# Mutating an antibody Fv against a Paenibacillus DUF2508 protein

The target was a DUF2508 domain-containing protein from Paenibacillus, possibly just one domain of it. All structures and binding outcomes here were computed, and none came from an assay.

Target sequence: MEYKRELYAEVVNALKEWERARIAFQEAVGHDEVDVAIYTLEAAERRYQIQLKAAKQAQVDWDAFRNGSYFGESS

Starting Fv: VH: QVQLVQSGAEVKKPGASVKVSCKASGYDFFPPVVNWVRQATGQGLEWMGGMILILGETGYAQKFQGRVTMTTNTAISTAYMELSSLRSEDTAVYYCVRLEYSLRRRQLLQEFDPWGQGTLVTVSS VL: QSVLTQPPSASGTPGQRVTISCSGSSSKTGRYTVSWYQQLPGTAPKLLIYSNNNRPSGVPDRFSGSKSGTSASLAIGGLQSEDEADYYCAAYDYRTSYYAVFGGGTRLTVL

Structure prediction before any mutation:
Amino acid sequence: MEYKRELYAEVVNALKEWERARIAFQEAVGHDEVDVAIYTLEAAERRYQIQLKAAKQAQVDWDAFRNGSYFGESS
Amino acid sequence: QVQLVQSGAEVKKPGASVKVSCKASGYDFFPPVVNWVRQATGQGLEWMGGMILILGETGYAQKFQGRVTMTTNTAISTAYMELSSLRSEDTAVYYCVRLEYSLRRRQLLQEFDPWGQGTLVTVSS
Amino acid sequence: QSVLTQPPSASGTPGQRVTISCSGSSSKTGRYTVSWYQQLPGTAPKLLIYSNNNRPSGVPDRFSGSKSGTSASLAIGGLQSEDEADYYCAAYDYRTSYYAVFGGGTRLTVL
Repeated sequence: MEYKRELYAEVVNALKEWERARIAFQEAVGHDEVDVAIYTLEAAERRYQIQLKAAKQAQVDWDAFRNGSYFGESS
Repeated sequence: QVQLVQSGAEVKKPGASVKVSCKASGYDFFPPVVNWVRQATGQGLEWMGGMILILGETGYAQKFQGRVTMTTNTAISTAYMELSSLRSEDTAVYYCVRLEYSLRRRQLLQEFDPWGQGTLVTVSS
Repeated sequence: QSVLTQPPSASGTPGQRVTISCSGSSSKTGRYTVSWYQQLPGTAPKLLIYSNNNRPSGVPDRFSGSKSGTSASLAIGGLQSEDEADYYCAAYDYRTSYYAVFGGGTRLTVL
């Protein structure tokens, strides 16, 4: 129960980092900044896939955690 | 193999609401990102909004902000789009479509595939 | 905000090569991939080209896509009567997060 919540939180964190990396890649200027952004984006994508796989294997209840049962609903 | 199957056609009166469903067939987990696109007769494709299913985060086109709500029921692999305060100009075919993207060879790839079969919503008095 | 611009119409005769353009904001389209969709009358759009120049299985090789700088193009060689359809480009606009951006569409007529 508690570890499923941790797995869900890790997936959420990894997905948000991947989103930030996509934005950084789109905004990178110059050869060196683009190169760094590519490595960062690839690493973030890989971490997201690893975390998603772990959460799926543990049968995380996406609807329960996504709907904010433990973090409160924003209103 | 993976298909998006939408609910059937609907006829509504002005002021009513409509809720269109989109079920992923043969898929254990609904696609990560789903978009909704509509098309009035003889018109182009109009993006309405999208949802990141794991996060429950939505982004709506400004035109529909306040009238559209996108939700999911992951247990039955189904996404929903609800449009309220219907007007005659909302008469259109409504599509759900999966969005995926990845990075390959220094390019950000994206795919709108598959598309649902479409749901005709007719708004008439 | 960001808009993908397509010519509203295009035409050609059987056997000709026709090109449909798609352009957007210069700084954004340089890094985005463009996809193309064919829509025959009364049907859902179908993926024609993805990742700028890739054809999914079942799409004839007379369809090709390209992207140069801020502009993308769909080329249809050996034009046939069944190619008469509406064609849409799409790109992901990262500044508006999660928004898909479609072009206005191009009605291709085969004369």

Residues are numbered sequentially along each chain, not by an antibody scheme. Binder residues carry VH or VL; all others are the target's.

The starting design lay across a mostly helical surface. In CDR-H2, VH Ile54 and VH Leu55 covered a hydrophobic patch of Val11, Val12, Leu15, Tyr48 and Trp62, while VH Glu57 formed a salt bridge with Lys16. Framework residues VH Thr72 and VH Thr74 hydrogen-bonded to Arg66 and Asp63, respectively. CDR-H3 reached from Arg22 and Gln26 to Asp35, Ile38, Leu41 and Glu42, and VL Tyr94 supplied the light chain's contact. A script chose the mutations, making each on the running best.

## 1. VH R106K/VL Y94A

VH Arg106 had formed a salt bridge with Asp35 and leaned on Ile38, while VL Tyr94 lay against Ile23, Gln26 and Glu27. The pair of mutations was predicted to be tolerated, with no clear gain, and was not kept.

VH Lys106 retained Ile38 but lost the salt bridge. VL Ala94 touched Arg22 and Ile23, and both its backbone and VL Asp93 hydrogen-bonded to Gln26. These bonds may have offset the losses, but the two mutations' effects could not be separated.

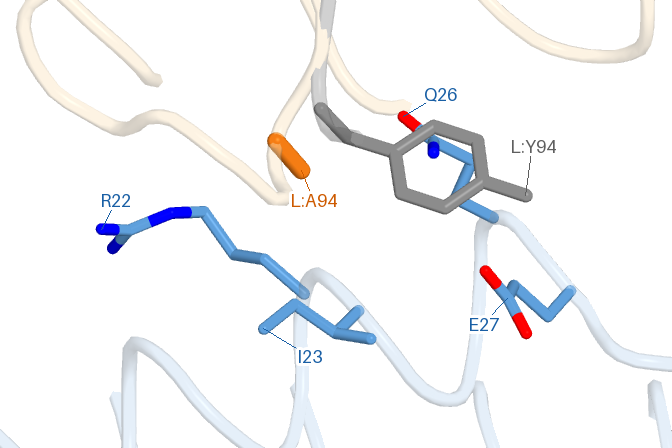
VL Y94A beside Arg22, Ile23, Gln26 and Glu27, with the old side chain gray, the new one orange and target residues blue. In every panel, a dashed line is a polar contact in that particular model; the text counts only contacts that most of the models share.

## 2. VH I54L

VH Ile54 had nestled against Val11, Tyr48 and Trp62, with a backbone hydrogen bond to Tyr8. By the model, the mutant was about as likely to bind, so isoleucine stayed.

Leucine kept only Trp62, while VH Phe29 picked up Leu52. The hydrophobic packing seemed to have been redistributed without improving.

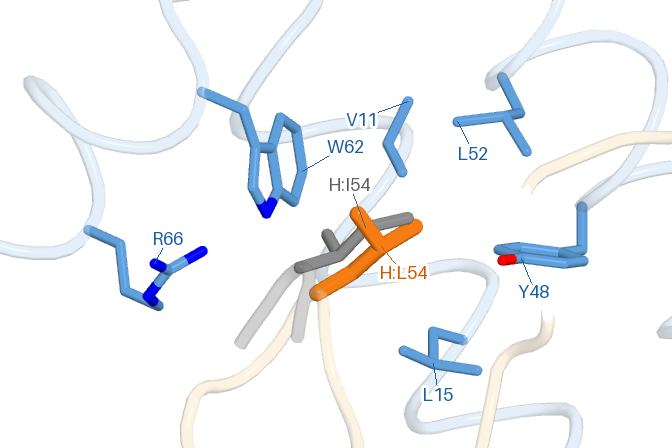
VH I54L among Val11, Leu15, Tyr48, Leu52, Trp62 and Arg66.

## 3. VH L53P

VH Leu53 had touched the target through a backbone hydrogen bond to Arg66. The calculation favored proline, and this mutant became the running best.

The bond survived, and VH Pro32 gained packing against Trp18. Proline restricts the backbone and may have steadied CDR-H2 in a useful shape, at a position where the leucine side chain had offered the target little.

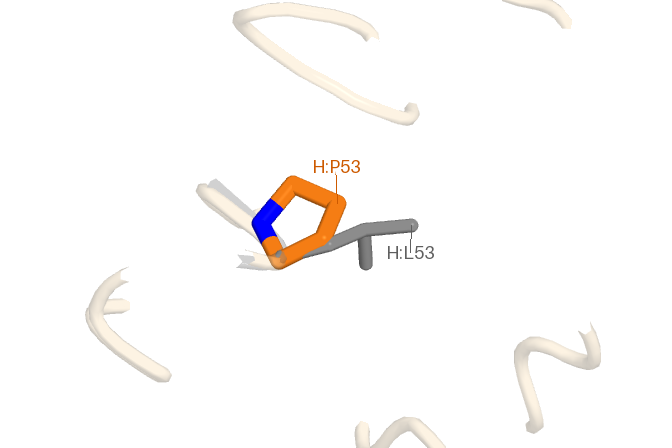
VH L53P, with no target residue near enough to draw.

## 4. VH Y101W

In the new running best, VH Tyr101 rested on Trp18 and Arg22. Tryptophan left predicted binding essentially unchanged and was not adopted.

It kept Arg22 but lost Trp18. Either aromatic ring can lie along an arginine side chain, which may explain the tolerance.

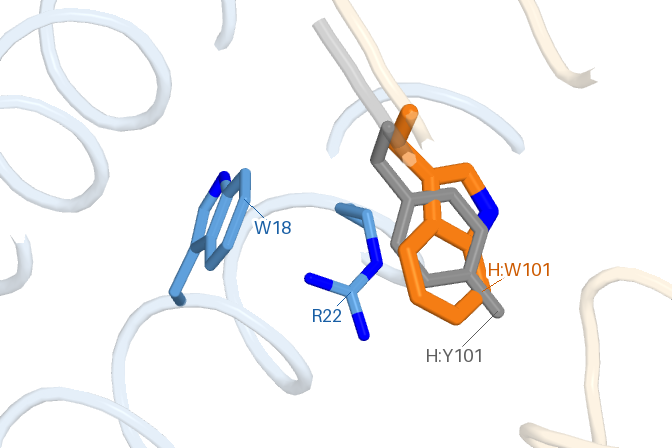
VH Y101W next to Trp18 and Arg22.

## 5. VH F29R

VH Phe29, in CDR-H1, had no consistent contact with the target. With arginine there, the design was far less likely to bind, by the model, and was discarded.

The mutant could not be placed reliably on the target. Interface contacts did not explain this; the phenylalanine may have supported the loop's shape in this sequence.

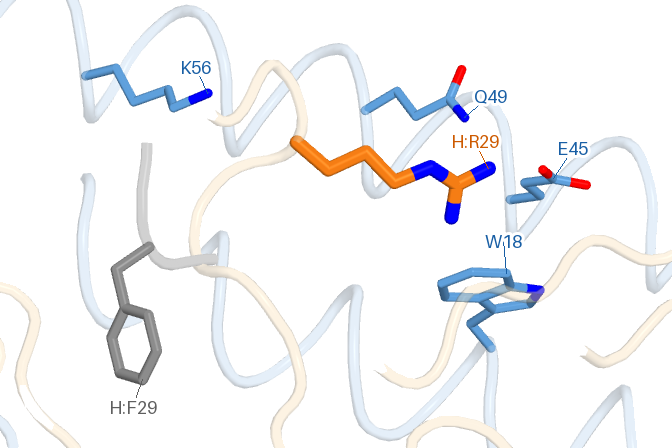
VH F29R overlaid on the earlier design's pose, near Trp18, Glu45, Gln49 and Lys56.

## 6. VH L108V

VH Leu108, in CDR-H3, had fitted against Arg22, Phe25 and Gln26. Valine was predicted to be severely damaging and was dropped.

No dependable binding arrangement emerged. Valine is shorter and branches next to the backbone, so it may have failed to reproduce leucine's fit against the helix.

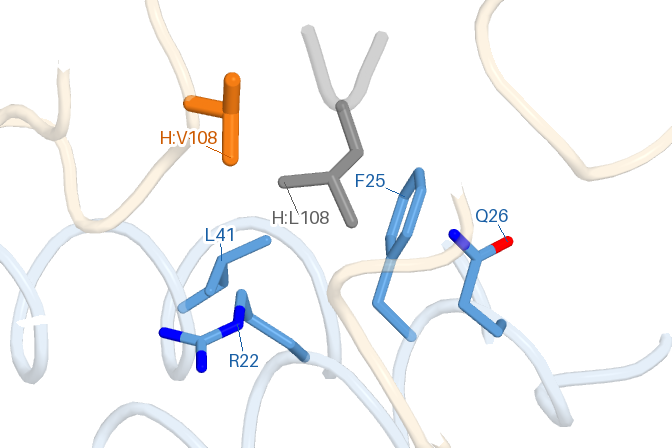
VH L108V superimposed on the earlier design's pose, with Arg22, Phe25, Gln26 and Leu41.

## 7. VL R31K

VL Arg31, in CDR-L1, had made no lasting target contact. The calculation disfavored lysine, so arginine remained.

Lysine touched Gln26 and hydrogen-bonded to the Ala28 backbone, and VH Thr74 packed against Asp63. However, VH Pro32 left Trp18, and VH Thr74 lost a hydrogen bond it had made to Arg66 in the running best. The local gains may have come with a less suitable seating of the heavy chain.

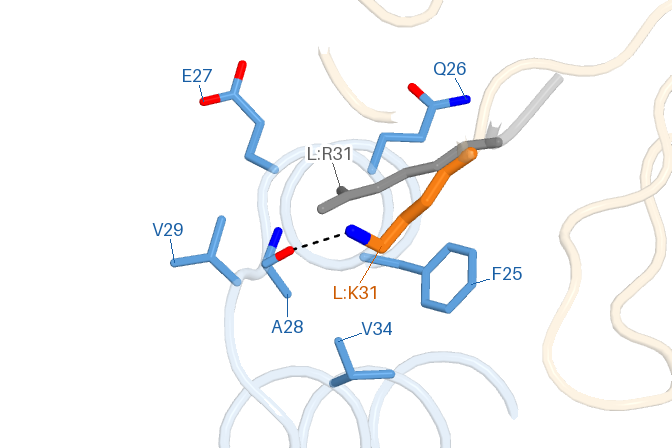
VL R31K near Phe25, Gln26, Glu27, Ala28, Val29 and Val34.

## 8. VH L108F

This mutation put an aromatic ring in place of the leucine that met Arg22, Phe25 and Gln26. The model made the mutant much less likely to bind, and it was set aside.

Its position on the target was uncertain. With both a smaller and a larger hydrophobic residue faring badly, the site appeared to need a particular shape.

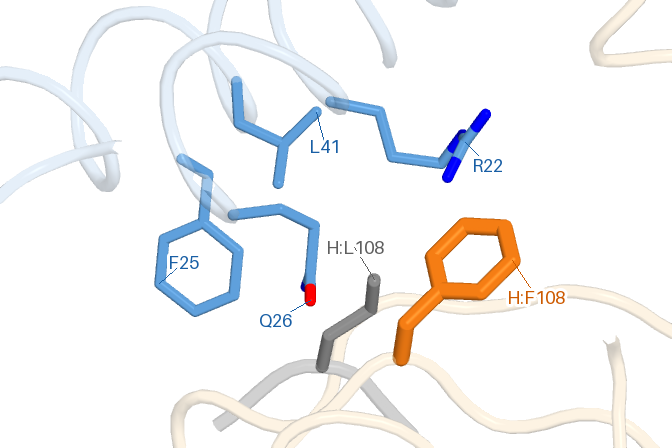
VH L108F beside Arg22, Phe25, Gln26 and Leu41.

## 9. VL Y92L

VL Tyr92, in CDR-L3, had no regular partner on the target. Leucine was predicted to be neutral and was not carried forward.

It made no persistent contact either, consistent with a position that contributed little directly to the interface.

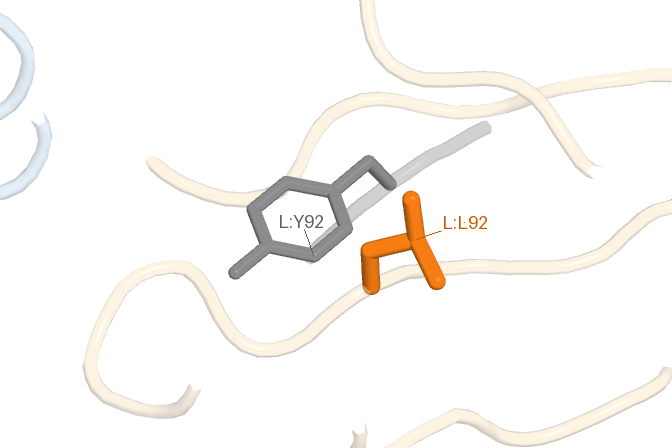
VL Y92L, with no target residue within drawing range.

## 10. VH F30W

In the running best, VH Phe30 lay against Leu52, Lys56 and Trp62. Enlarging it to tryptophan was disfavored by the calculation, and phenylalanine stayed.

The model gave no trustworthy placement for this mutant. The bulkier indole may have been hard to accommodate among those side chains.

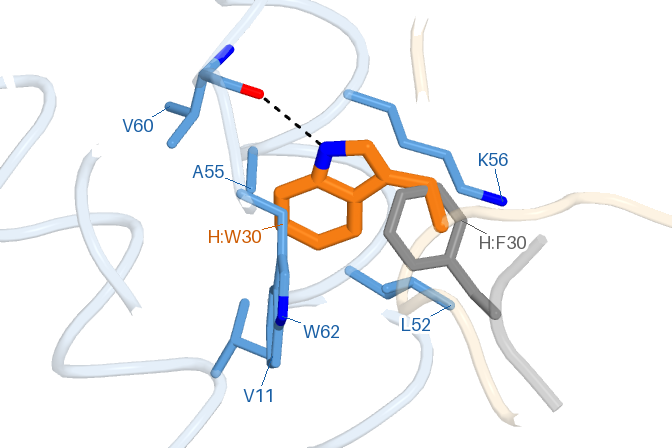
VH F30W among Val11, Leu52, Ala55, Lys56, Val60 and Trp62.

## 11. VH S102Y

VH Ser102, in CDR-H3, had not consistently touched the target. Tyrosine was predicted to be tolerated without benefit, leaving the running best unchanged.

The ring only grazed Glu45, while VH Phe30 lost Leu52. There appeared to be room here, but little for a large side chain to grip.

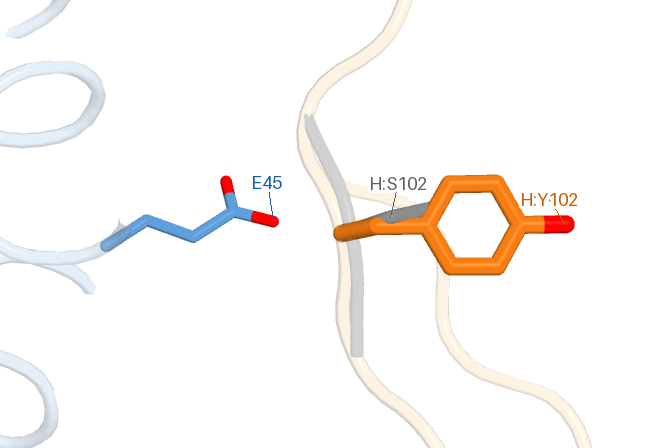
VH S102Y near Glu45.

## 12. VH L108I

The leucine against Arg22, Phe25 and Gln26 was exchanged for its isomer. The calculation strongly disfavored isoleucine, and leucine was retained.

No reliable complex was obtained. Because size and hydrophobicity were nearly unchanged, the branch point probably mattered, either for the fit to the helix or for the conformation of CDR-H3.

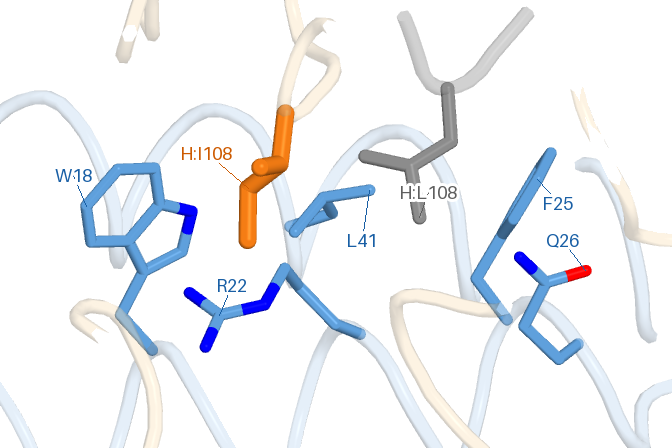
VH L108I laid onto the earlier design's pose, with Trp18, Arg22, Phe25, Gln26 and Leu41.

## 13. VL S97L

VL Ser97, in CDR-L3, had hydrogen-bonded to Glu19. The leucine mutant was less likely to bind, by the model, and was not kept.

Leucine still touched Glu19 but could not hydrogen-bond through its side chain, and VH Thr74 lost its bond to Arg66. A hydroxyl probably suited the carboxylate better than a hydrocarbon did.

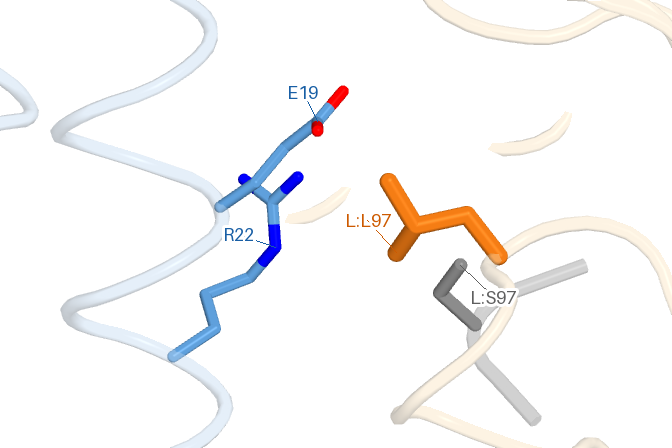
VL S97L beside Glu19 and Arg22.

## 14. VH Y101D

Aspartate replaced the tyrosine that rested on Trp18 and Arg22. The mutation was predicted to be highly damaging and was discarded.

The model could not settle on a convincing pose. Although aspartate could in principle pair with Arg22, the contrast with tryptophan suggested that this site needed a broad packing surface more than a negative charge.

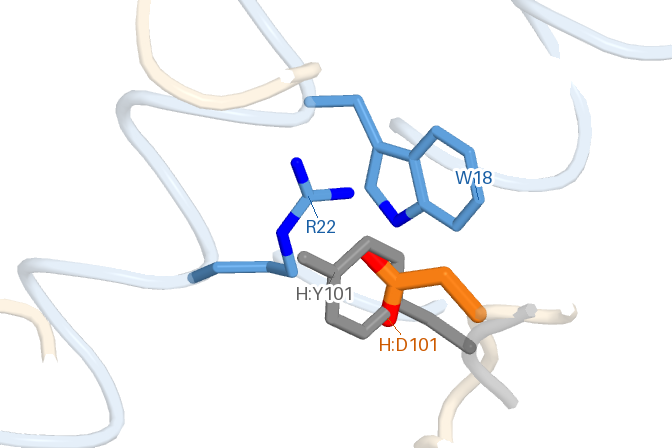
VH Y101D next to Trp18 and Arg22.

## 15. VH R106H

This time the arginine that paired with Asp35 and leaned on Ile38 was mutated alone. Histidine lowered the modelled likelihood of binding, so arginine stayed.

The mutant's placement was unreliable. Lysine had been tolerated alongside VL Y94A without the salt bridge, so losing that bond was probably not the whole explanation. Histidine also lacks the long, flexible chain and dependable positive charge that arginine and lysine share.

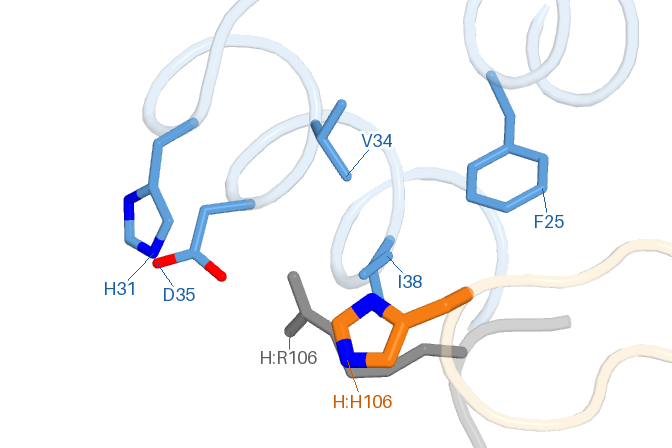
VH R106H near Phe25, His31, Val34, Asp35 and Ile38.

## 16. VH P31S/I52Q

VH Pro31 had no stable target contact, and VH Ile52 only brushed Leu15. Together the mutations were predicted to be advantageous, and both joined VH L53P in the running best.

VH Ser31 packed against and hydrogen-bonded to Tyr48, and VH Gln52 settled against Leu15, although VH Pro32 lost Trp18. The new contacts or a more flexible CDR-H1 could have helped, but neither mutation was tried alone.

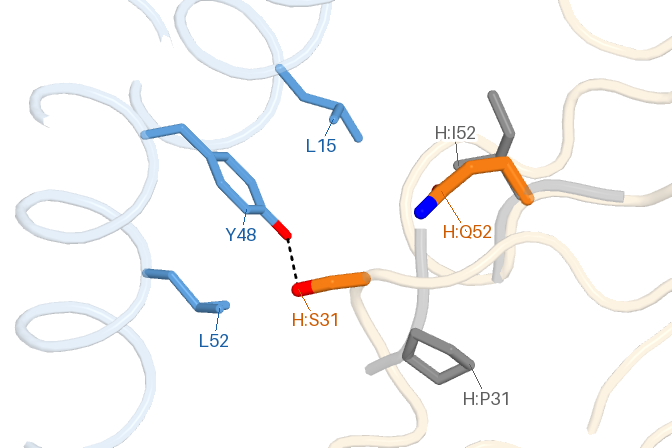
VH P31S/I52Q with Leu15, Tyr48 and Leu52.

## 17. VH F29R

The mutation from mutant 5 was now made in the design carrying VH P31S/I52Q/L53P, where VH Phe29 still had no consistent target contact. This mutant was more likely to bind, by the model, and became the running best.

Arginine itself only skimmed Gln49 and Leu52, but its neighbors rearranged. VH Phe30 left Lys56 and Trp62 for Trp18 and made a backbone hydrogen bond to Tyr48. The VH Asp28 backbone bonded to Lys56, and VH Ser31 stopped packing against Tyr48.

The benefit therefore seemed to come from a reseated CDR-H1. Losing the proline at VH position 31 may have allowed this, although VH I52Q also distinguished the two backgrounds.

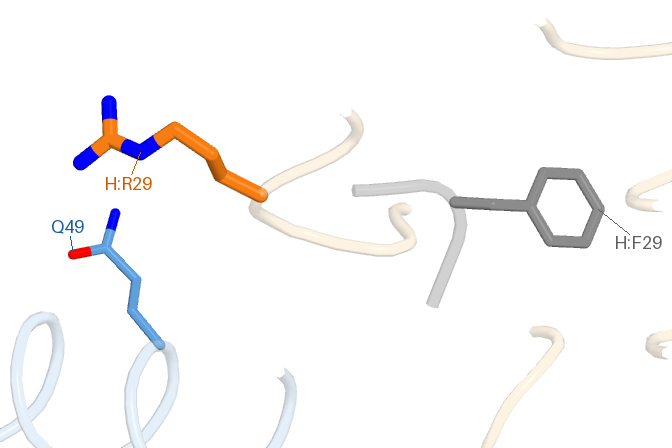
VH F29R near Gln49, with the preceding binder laid onto the mutant's pose.

## The overall best design

The best design carried VH F29R/P31S/I52Q/L53P and an unchanged VL. By the model it was far more likely to bind than the starting Fv, although confidence in its interface was only moderate.

Final Fv: VH: QVQLVQSGAEVKKPGASVKVSCKASGYDRFSPVVNWVRQATGQGLEWMGGMQPILGETGYAQKFQGRVTMTTNTAISTAYMELSSLRSEDTAVYYCVRLEYSLRRRQLLQEFDPWGQGTLVTVSS VL: QSVLTQPPSASGTPGQRVTISCSGSSSKTGRYTVSWYQQLPGTAPKLLIYSNNNRPSGVPDRFSGSKSGTSASLAIGGLQSEDEADYYCAAYDYRTSYYAVFGGGTRLTVL

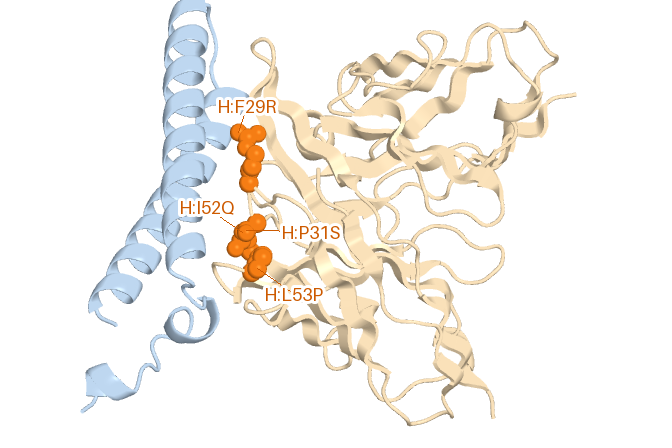
The final complex, with the target pale blue, the binder pale orange and side chains that differ from the start as orange spheres.

## What the predictions favored for this target

The predictions favored a CDR-H3 that closely matched the helical surface. VH position 108 needed leucine against Arg22, Phe25 and Gln26. VH position 101 suited an aromatic ring beside Trp18 and Arg22, and VH position 106 a long, positive side chain near Asp35 and Ile38. VH Leu103, never varied, covered Ile38, Leu41 and Glu42.

In CDR-H2, the calculation favored proline at VH position 53 and accepted isoleucine or leucine at VH position 54, on the hydrophobic patch around Trp62. In CDR-H1, VH Phe30 ended among Trp18, Glu45, Tyr48 and Gln49, while VH Ser31 touched Leu52 and hydrogen-bonded to Lys56. Salt bridges from VH Glu57 to Lys16 and VL Arg95 to Glu27 bordered the final interface, though neither was probed.

The predictions argued against valine, isoleucine or phenylalanine at VH position 108, and against VH Y101D, VH R106H, VH F30W, VL R31K and VL S97L, each in the background tried. They favored VH F29R only once VH P31S/I52Q was present, so those mutations are best carried together.